Mutating an antibody Fv against a bacterial PTS EIIB protein

The target is a bacterial PTS EIIB type-3 domain-containing protein: MKTLLVCAGGFSTTMMMEAMKKVVKGSEKLAIEDYPMEAIGVDKLERYIDEYDVILVGPQLSHKYEYIAQEAKKRRKPTVLLTSDIYGSMDGSTVMKQAILAYRKNQQSKS

The starting Fv, with residues numbered sequentially along each chain: VH: EVQLVESGAEVKKPGSSVKVSCKASGYNFRLYAVHWVRQAPGQGLEWMGGILAKYDLAYYAQKFQGRVTITADESTSTAYMELSSLRSEDTAVYYCARQSFGPPSGFDVWGQGTTVTVSS VL: QSALTQPASVSGSLGQSVTISCTGTSSDVNEDSEWSWYQQHPGKAPNLMIYEDTRASGVSNRFSGSKSGNTASLTISGLQAEDEADYYCSSENLESGIVFGGGTKLTVL

Structure prediction before any mutation:
Amino acid sequence: MKTLLVCAGGFSTTMMMEAMKKVVKGSEKLAIEDYPMEAIGVDKLERYIDEYDVILVGPQLSHKYEYIAQEAKKRRKPTVLLTSDIYGSMDGSTVMKQAILAYRKNQQSKS
Amino acid sequence: EVQLVESGAEVKKPGSSVKVSCKASGYNFRLYAVHWVRQAPGQGLEWMGGILAKYDLAYYAQKFQGRVTITADESTSTAYMELSSLRSEDTAVYYCARQSFGPPSGFDVWGQGTTVTVSS
Amino acid sequence: QSALTQPASVSGSLGQSVTISCTGTSSDVNEDSEWSWYQQHPGKAPNLMIYEDTRASGVSNRFSGSKSGNTASLTISGLQAEDEADYYCSSENLESGIVFGGGTKLTVL
Repeated sequence: MKTLLVCAGGFSTTMMMEAMKKVVKGSEKLAIEDYPMEAIGVDKLERYIDEYDVILVGPQLSHKYEYIAQEAKKRRKPTVLLTSDIYGSMDGSTVMKQAILAYRKNQQSKS
Repeated sequence: EVQLVESGAEVKKPGSSVKVSCKASGYNFRLYAVHWVRQAPGQGLEWMGGILAKYDLAYYAQKFQGRVTITADESTSTAYMELSSLRSEDTAVYYCARQSFGPPSGFDVWGQGTTVTVSS
Repeated sequence: QSALTQPASVSGSLGQSVTISCTGTSSDVNEDSEWSWYQQHPGKAPNLMIYEDTRASGVSNRFSGSKSGNTASLTISGLQAEDEADYYCSSENLESGIVFGGGTKLTVL
């Protein structure tokens, strides 16, 4: 499951990505090689989105969520808008649960 | 009342190291980042790096990568910045600052600053 | 030096308005970047004034922030003597981490 995090911040984005990686590395059920992750700005979305399975959107970009969701929908990819509480606490566990749930729900959608 | 209190002024020789402490009080230390920002005499603000104690994760400005080490001790609610291989250009006031990640985000609480003087 | 460009100085008369600009010079500092403004009086630590268009707690409504494209602006209306200080913009982006502008000295005439 390849995860793309669309964010605006550098430090906060780096902390969020490391929190997510720590959750996968600490899991008995998940292997880090099966969960590659990348973070980009929204200006790079259309160039990178095709290579990823799940799109996560930082709360700082909530005003651009409709655009991001529409680009992902064209490519039949799920999106998750992260809340300020989850992002502000760097809750890697909840983020990964939401990402995996969105991915599996999208896989159930037969097309 | 949220406070950051820094250690006292230091005079150092070139080639040595300095370690500045930043003791936090009045909030949950592990949930907020602590950043280090310096200001040379008559100059602007320069971000050096920051740490989030919850995950023991530090991130450094590229200019300082390899010379700065930022750590946190949750048991004492204290952040540390160590700058090695000191030069005269490192003479500055060193601030610690807290970052909230929620709105409004930014450096909302600052320490009083620690003057570090590097001279022969 | 900085990816954020500010004028070195601005001045305004008591009771007037002044605007301080801050312009990003890289692809990583753009209209989606989050901006903040700090005020620093001589010999004192900086104070957070504005994050985006939101004032920090206890900051006068004479201070407002805006942005357009890769330029953020701090506007101070009804200038008072105590507004004479240095002002720094800051932004967070994916490649640089956190950056500060070079600072603007505000002189109140």

All structures and binding changes described here are computed predictions, not laboratory observations.

1. Heavy-chain Tyr59 rests against target Phe11 and Thr14. Is mutating tyrosine 59 to arginine worth pursuing? Yes, it is predicted to bind better, and it becomes the baseline. Arginine keeps both contacts and adds a hydrogen bond to Thr14, so its long stem and polar tip probably both help.

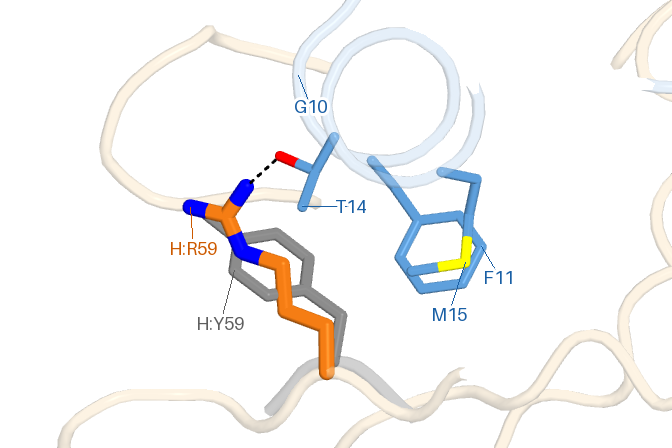
Heavy-chain tyrosine 59 (gray) to arginine (orange), with target Phe11, Thr14 and Met15 in blue. Throughout, dashed lines are the polar contacts of just the one model drawn; a bond that most other predictions lack is treated as absent in the text.

2. Heavy-chain Tyr55 touches target Ala19, Lys22 and Met90, and hydrogen-bonds to Lys22 and the Met90 and Gly92 backbones. With tyrosine 55 to leucine, is binding tightened or loosened? Tightened, by the prediction, and the mutation is kept. Leucine lies against target Met15 and Ala19, while heavy-chain Lys54 takes up a bond to the Met90 backbone. A compact nonpolar residue may fit this helix face better.

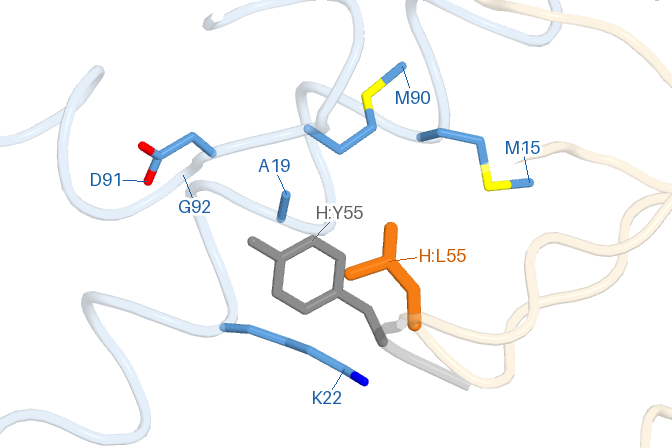
Heavy-chain tyrosine 55 to leucine, with target Met15, Ala19, Lys22 and Met90.

3. Heavy-chain Leu55 contacts target Met15 and Ala19, while light-chain Trp35 has no lasting target contact. True or false: leucine 55 to tyrosine, with tryptophan 35 to valine, strengthens binding. False; predicted binding weakens, and the baseline stands. Tyrosine regains most of its former contacts, and heavy-chain Lys54 loses its bond to target Met90. Undoing trial 2 could explain this, though valine's share is unknown.

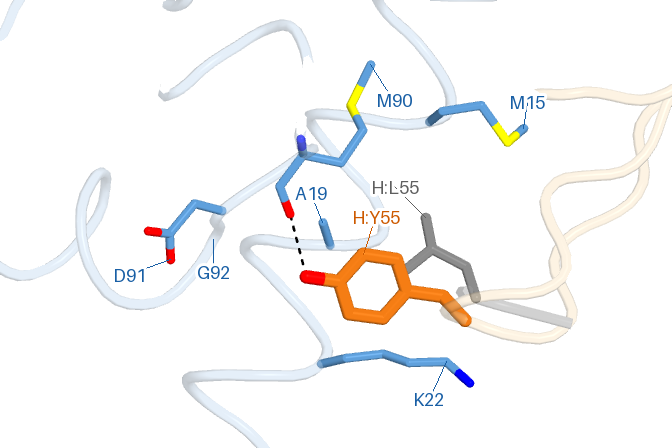
Heavy-chain leucine 55 to tyrosine, with target Met15, Ala19, Lys22 and Met90.

4. Light-chain Asn30 only grazes target Asp43. What happens if we change asparagine 30 to histidine? Predicted binding stays put, as does the baseline. Histidine finds no consistent partner, suggesting that this peripheral position contributes little.

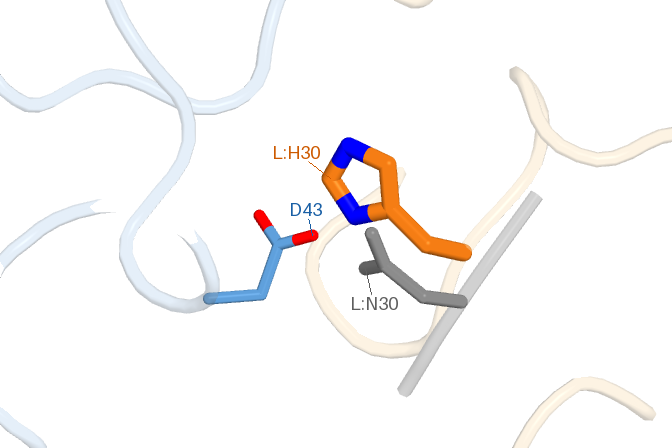
Light-chain asparagine 30 to histidine, with target Asp43.

5. Heavy-chain His35 sits against target Phe11. Is histidine 35 to phenylalanine worth pursuing? No, it is predicted to bind far worse. The new ring still meets Phe11, but contacts elsewhere with target Met15, Ile40 and Met90 disappear. The site may need histidine's smaller size or its polar nitrogens.

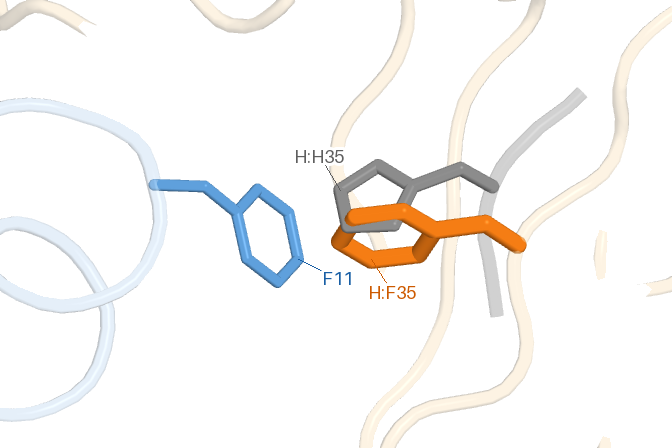
Heavy-chain histidine 35 to phenylalanine, with target Phe11.

6. Heavy-chain Leu57 touches target Met15 and Glu18, and heavy-chain Gln99 just brushes target Phe11. Do leucine 57 to isoleucine and glutamine 99 to phenylalanine together tighten or loosen binding? They tighten it in the model, and both join the baseline. Ile57 keeps the same partners, Phe99 settles against Phe11, and heavy-chain Arg59 gains a salt bridge to Glu18. Better burial of Phe11 is a plausible reason, but neither mutation can be credited alone.

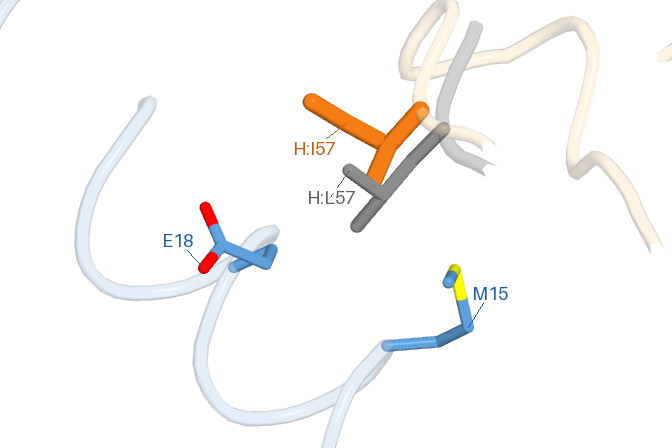
Heavy-chain leucine 57 to isoleucine, with target Met15 and Glu18.

7. Heavy-chain Leu55 now lies along target Met15, Glu18 and Ala19. True or false: leucine 55 to tyrosine, by itself, strengthens binding. False; computed binding gets much weaker. Tyrosine restores its hydrogen bonds, but heavy-chain Lys54 loses those to target Lys22 and Met90, and heavy-chain Phe99 leaves target Phe11. The bulkier ring seems to disturb more than it adds.

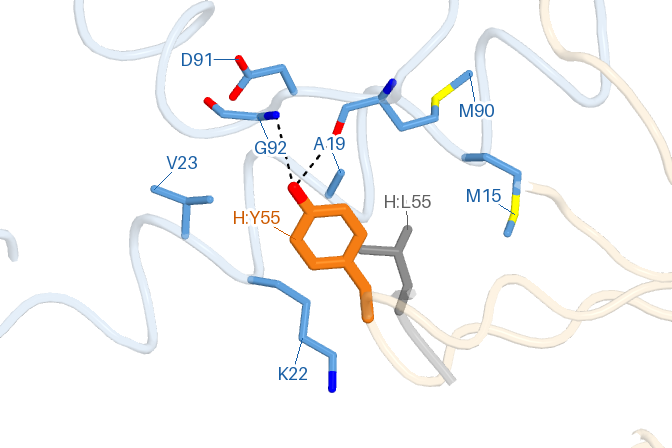
Heavy-chain leucine 55 to tyrosine, with target Ala19, Lys22, Met90 and Gly92.

8. Heavy-chain Phe101 nestles among target Phe11, Ser12, Met15, Gly88 and Met90. What does phenylalanine 101 to glutamine do to binding? It is predicted to reduce it. Glutamine retains only Met90, probably because a flexible polar amide fills this largely nonpolar hollow poorly.

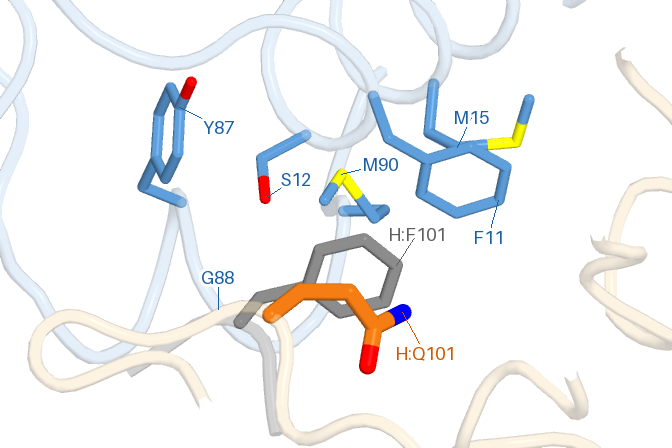
Heavy-chain phenylalanine 101 to glutamine, with target Phe11, Ser12, Met15 and Met90.

9. Light-chain Glu92 touches target Gly9 and hydrogen-bonds to the Ser12 side chain and the Phe11 and Ser12 backbones. Is glutamate 92 to threonine worth pursuing? No, modelled binding is far worse. Threonine loses these bonds and merely skims target Ala8, Gly9 and Gly10. Backbone amides at the start of a helix welcome a carboxylate, and threonine likely lacks both the reach and the charge.

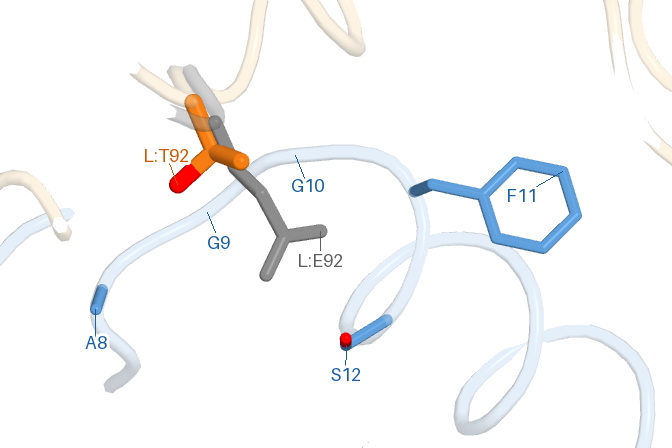
Light-chain glutamate 92 to threonine, with target Ala8 through Ser12.

10. Heavy-chain Phe101 fills the hollow by target Met15 and Met90, while light-chain Glu92 bonds to target Phe11 and Ser12. With phenylalanine 101 to arginine and glutamate 92 to leucine, is binding tightened or loosened? Greatly loosened, by the prediction. The antibody shifts on the target: Arg101 pairs with target Asp91, and Leu92 only grazes target Ser84, Asp85 and Tyr87. The new salt bridge apparently cannot replace the lost packing and hydrogen bonds.

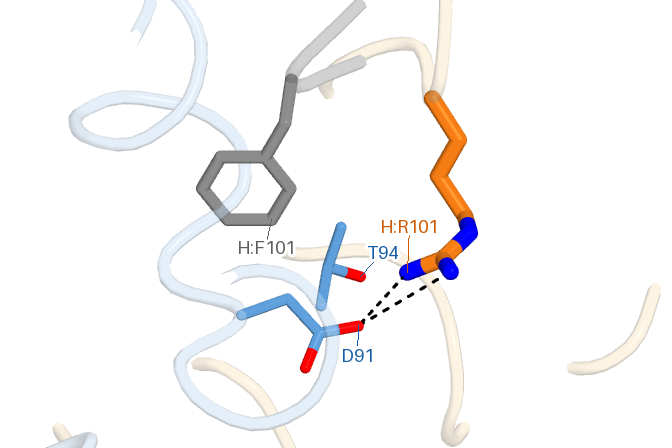
Heavy-chain phenylalanine 101 to arginine, with target Asp91 and Thr94 and the old binder overlaid on the new pose.

11. Heavy-chain Pro103 rests on target Pro59 and Ser84; light-chain Asp32 touches target Leu61 and forms a salt bridge with target Lys64. True or false: proline 103 to alanine, with aspartate 32 to proline, strengthens binding. False; predicted binding falls sharply. Ala103 scarcely reaches Ser84, Pro32 holds no contact, and Lys64 also loses its bridge to light-chain Glu31. Lost charge pairing or altered loop shapes could be responsible, and the mutations' effects cannot be separated.

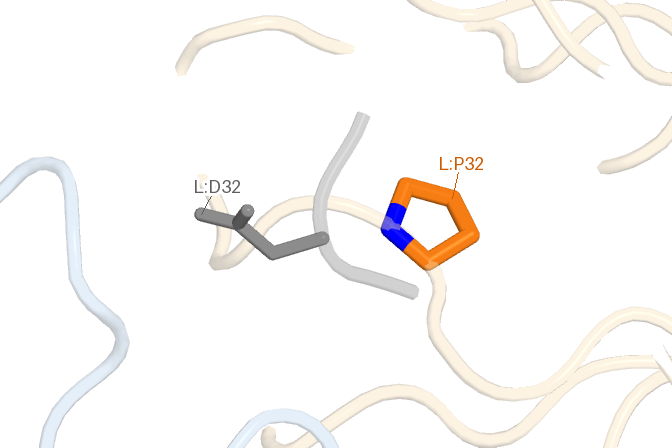
Light-chain aspartate 32 to proline, with the old binder overlaid on the new pose.

12. Heavy-chain Phe101 contacts target Phe11, Ser12, Met15, Gly88 and Met90. What happens if we change phenylalanine 101 to tyrosine? Predicted binding drops steeply. Tyrosine gains a hydrogen bond to Ser12 but loses Phe11 and Met15, and heavy-chain Phe99 also parts from Phe11. Accommodating the hydroxyl probably pulls the ring from its nonpolar seat.

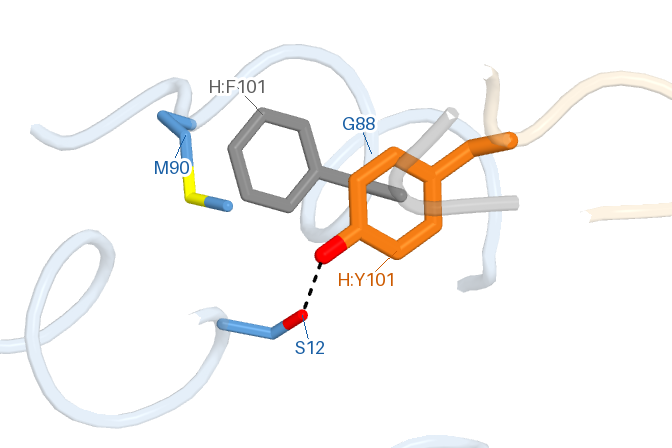
Heavy-chain phenylalanine 101 to tyrosine, with target Ser12, Gly88 and Met90 and the old binder overlaid on the new pose.

13. Light-chain Gly97 lightly brushes target Gly10 and Phe11. Is glycine 97 to tyrosine worth pursuing? Not for binding, which is predicted to be about the same, so glycine stays. Tyrosine lies against target Phe11 and Thr14 and makes a backbone hydrogen bond with Phe11. The contacts do not explain why this brings no gain.

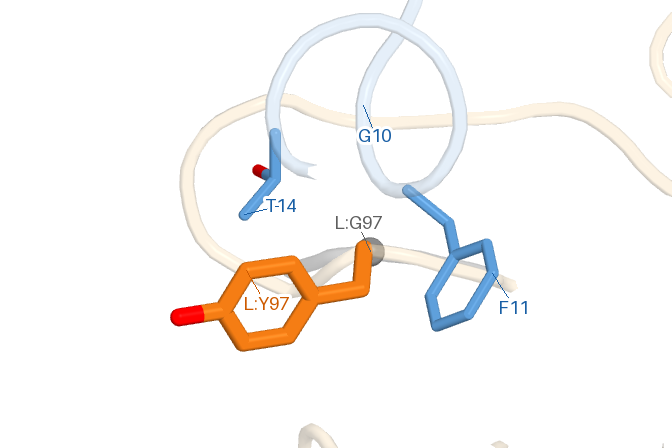
Light-chain glycine 97 to tyrosine, with target Gly10, Phe11 and Thr14.

14. Heavy-chain His35 now shares target Phe11 with heavy-chain Phe99. In this setting, does histidine 35 to phenylalanine tighten or loosen binding? It again loosens it greatly in the model. Phe35 touches Phe11, but Phe99 no longer does. Since the penalty also appears without Phe99, histidine's own size or polarity probably matters.

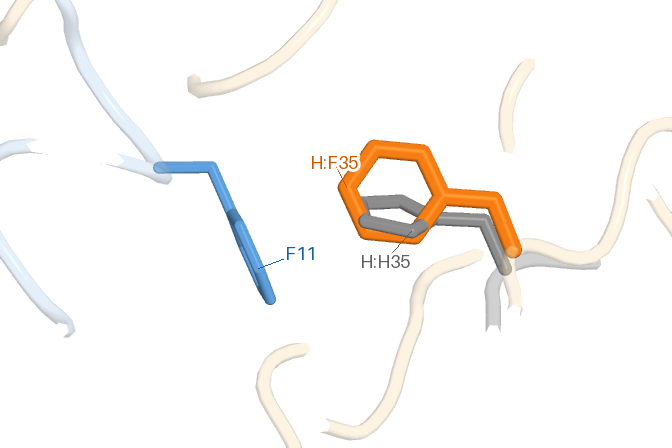
Heavy-chain histidine 35 to phenylalanine, beside target Phe11.

15. Light-chain Glu31 forms a salt bridge with target Lys64. True or false: glutamate 31 to glutamine strengthens binding. False; predicted binding is essentially unchanged, and the baseline stands. Glutamine hardly meets Lys64, but light-chain Asp32 still pairs with that lysine, which may be enough.

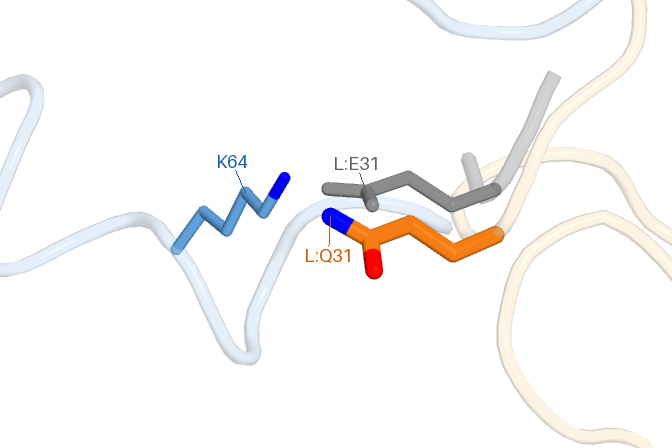
Light-chain glutamate 31 to glutamine, with target Lys64.

16. Heavy-chain Ile57 leans on target Met15 and Glu18. What happens with isoleucine 57 to valine? Computed binding holds level, and isoleucine stays. Valine keeps both contacts, so the smaller side chain seems sufficient. Heavy-chain Arg59 loses its salt bridge to Glu18, suggesting that this pairing adds little.

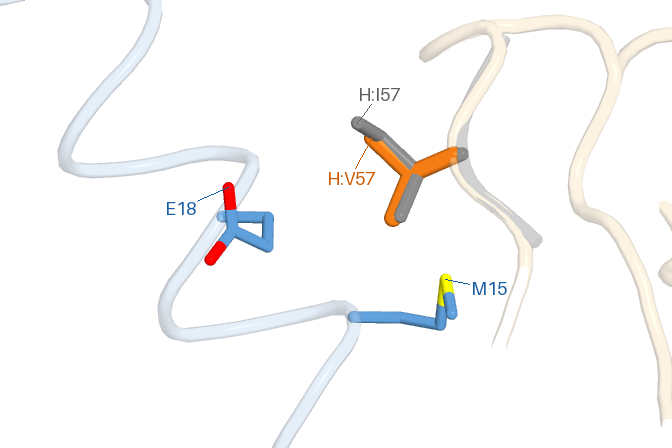
Heavy-chain isoleucine 57 to valine, with target Met15 and Glu18.

17. Light-chain Ser33 makes glancing contact with target Ala8. Is serine 33 to tryptophan worth pursuing? No, it is expected to bind worse. Tryptophan still only grazes Ala8, while light-chain Asp32 gains a hydrogen bond to target His63. These contacts leave the loss unexplained, though the bulk may strain the loop.

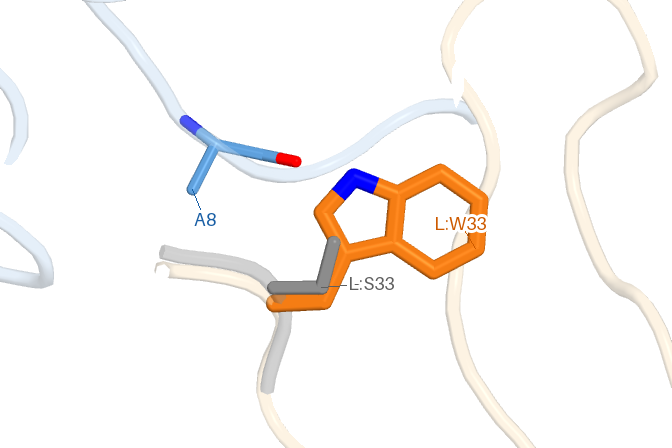
Light-chain serine 33 to tryptophan, with target Ala8.

18. Heavy-chain Arg59 touches target Phe11 and Thr14 and pairs with target Glu18; heavy-chain Phe99 also meets Phe11. With arginine 59 to asparagine and phenylalanine 99 to leucine, is binding tightened or loosened? Greatly loosened, by the prediction, so neither is kept. Both new residues reach Phe11, but Asn59 loses Thr14 and Glu18. The smaller side chains probably cover the helix less well, though either mutation could dominate.

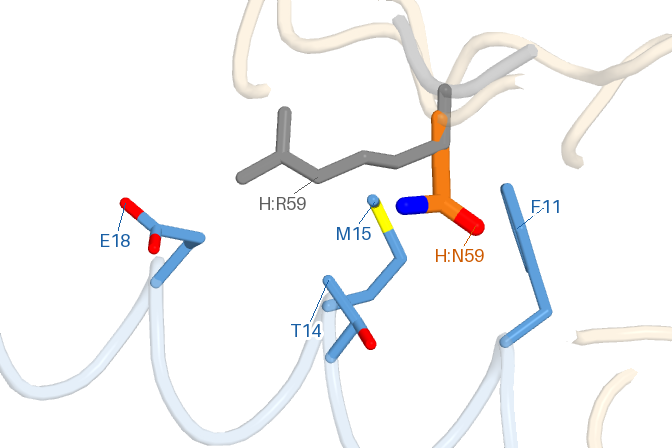
Heavy-chain arginine 59 to asparagine, with target Phe11, Thr14, Met15 and Glu18.

The best design is the baseline from trial 6, carrying four heavy-chain mutations: tyrosine 55 to leucine, leucine 57 to isoleucine, tyrosine 59 to arginine and glutamine 99 to phenylalanine. It is predicted to bind far better than the start, with a confidently modelled interface.

Its sequence is: VH: EVQLVESGAEVKKPGSSVKVSCKASGYNFRLYAVHWVRQAPGQGLEWMGGILAKLDIARYAQKFQGRVTITADESTSTAYMELSSLRSEDTAVYYCARFSFGPPSGFDVWGQGTTVTVSS VL: QSALTQPASVSGSLGQSVTISCTGTSSDVNEDSEWSWYQQHPGKAPNLMIYEDTRASGVSNRFSGSKSGNTASLTISGLQAEDEADYYCSSENLESGIVFGGGTKLTVL

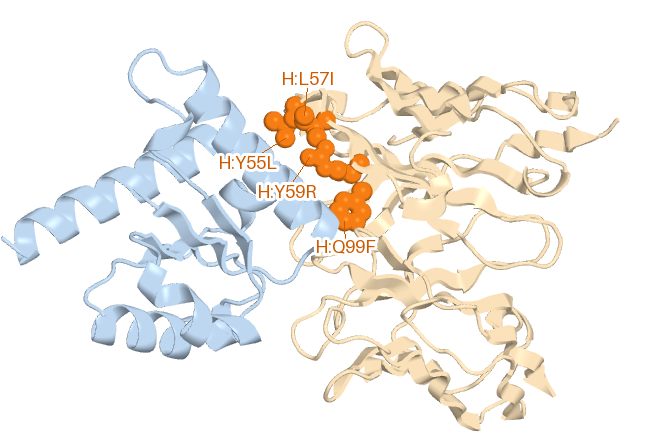
The final complex, with the target pale blue, the binder pale orange and side chains that differ from the start as orange spheres.

What, then, does this target want? The predictions favor enclosing target Phe11 with heavy-chain Ala33, His35, Arg59, Phe99 and Phe101 and light-chain Ile98. On the heavy chain, they prefer histidine's small polar ring at 35, a wholly nonpolar ring at 101 and a long hydrogen-bond donor at 59, with aliphatic residues at 55 and 57 along target Met15. On the light chain, they favor a carboxylate at 92 for the backbone of target Phe11 and Ser12, and probably an acid at 32 facing target Lys64.

They disfavor tyrosine at heavy-chain 55, phenylalanine at heavy-chain 35, polar groups at heavy-chain 101 and tryptophan at light-chain 33. Light-chain 30, 31 and 97 tolerate the mutations tried without benefit. In these predictions, an added hydrogen bond or salt bridge does not make up for disturbed packing around target Phe11 and Met15.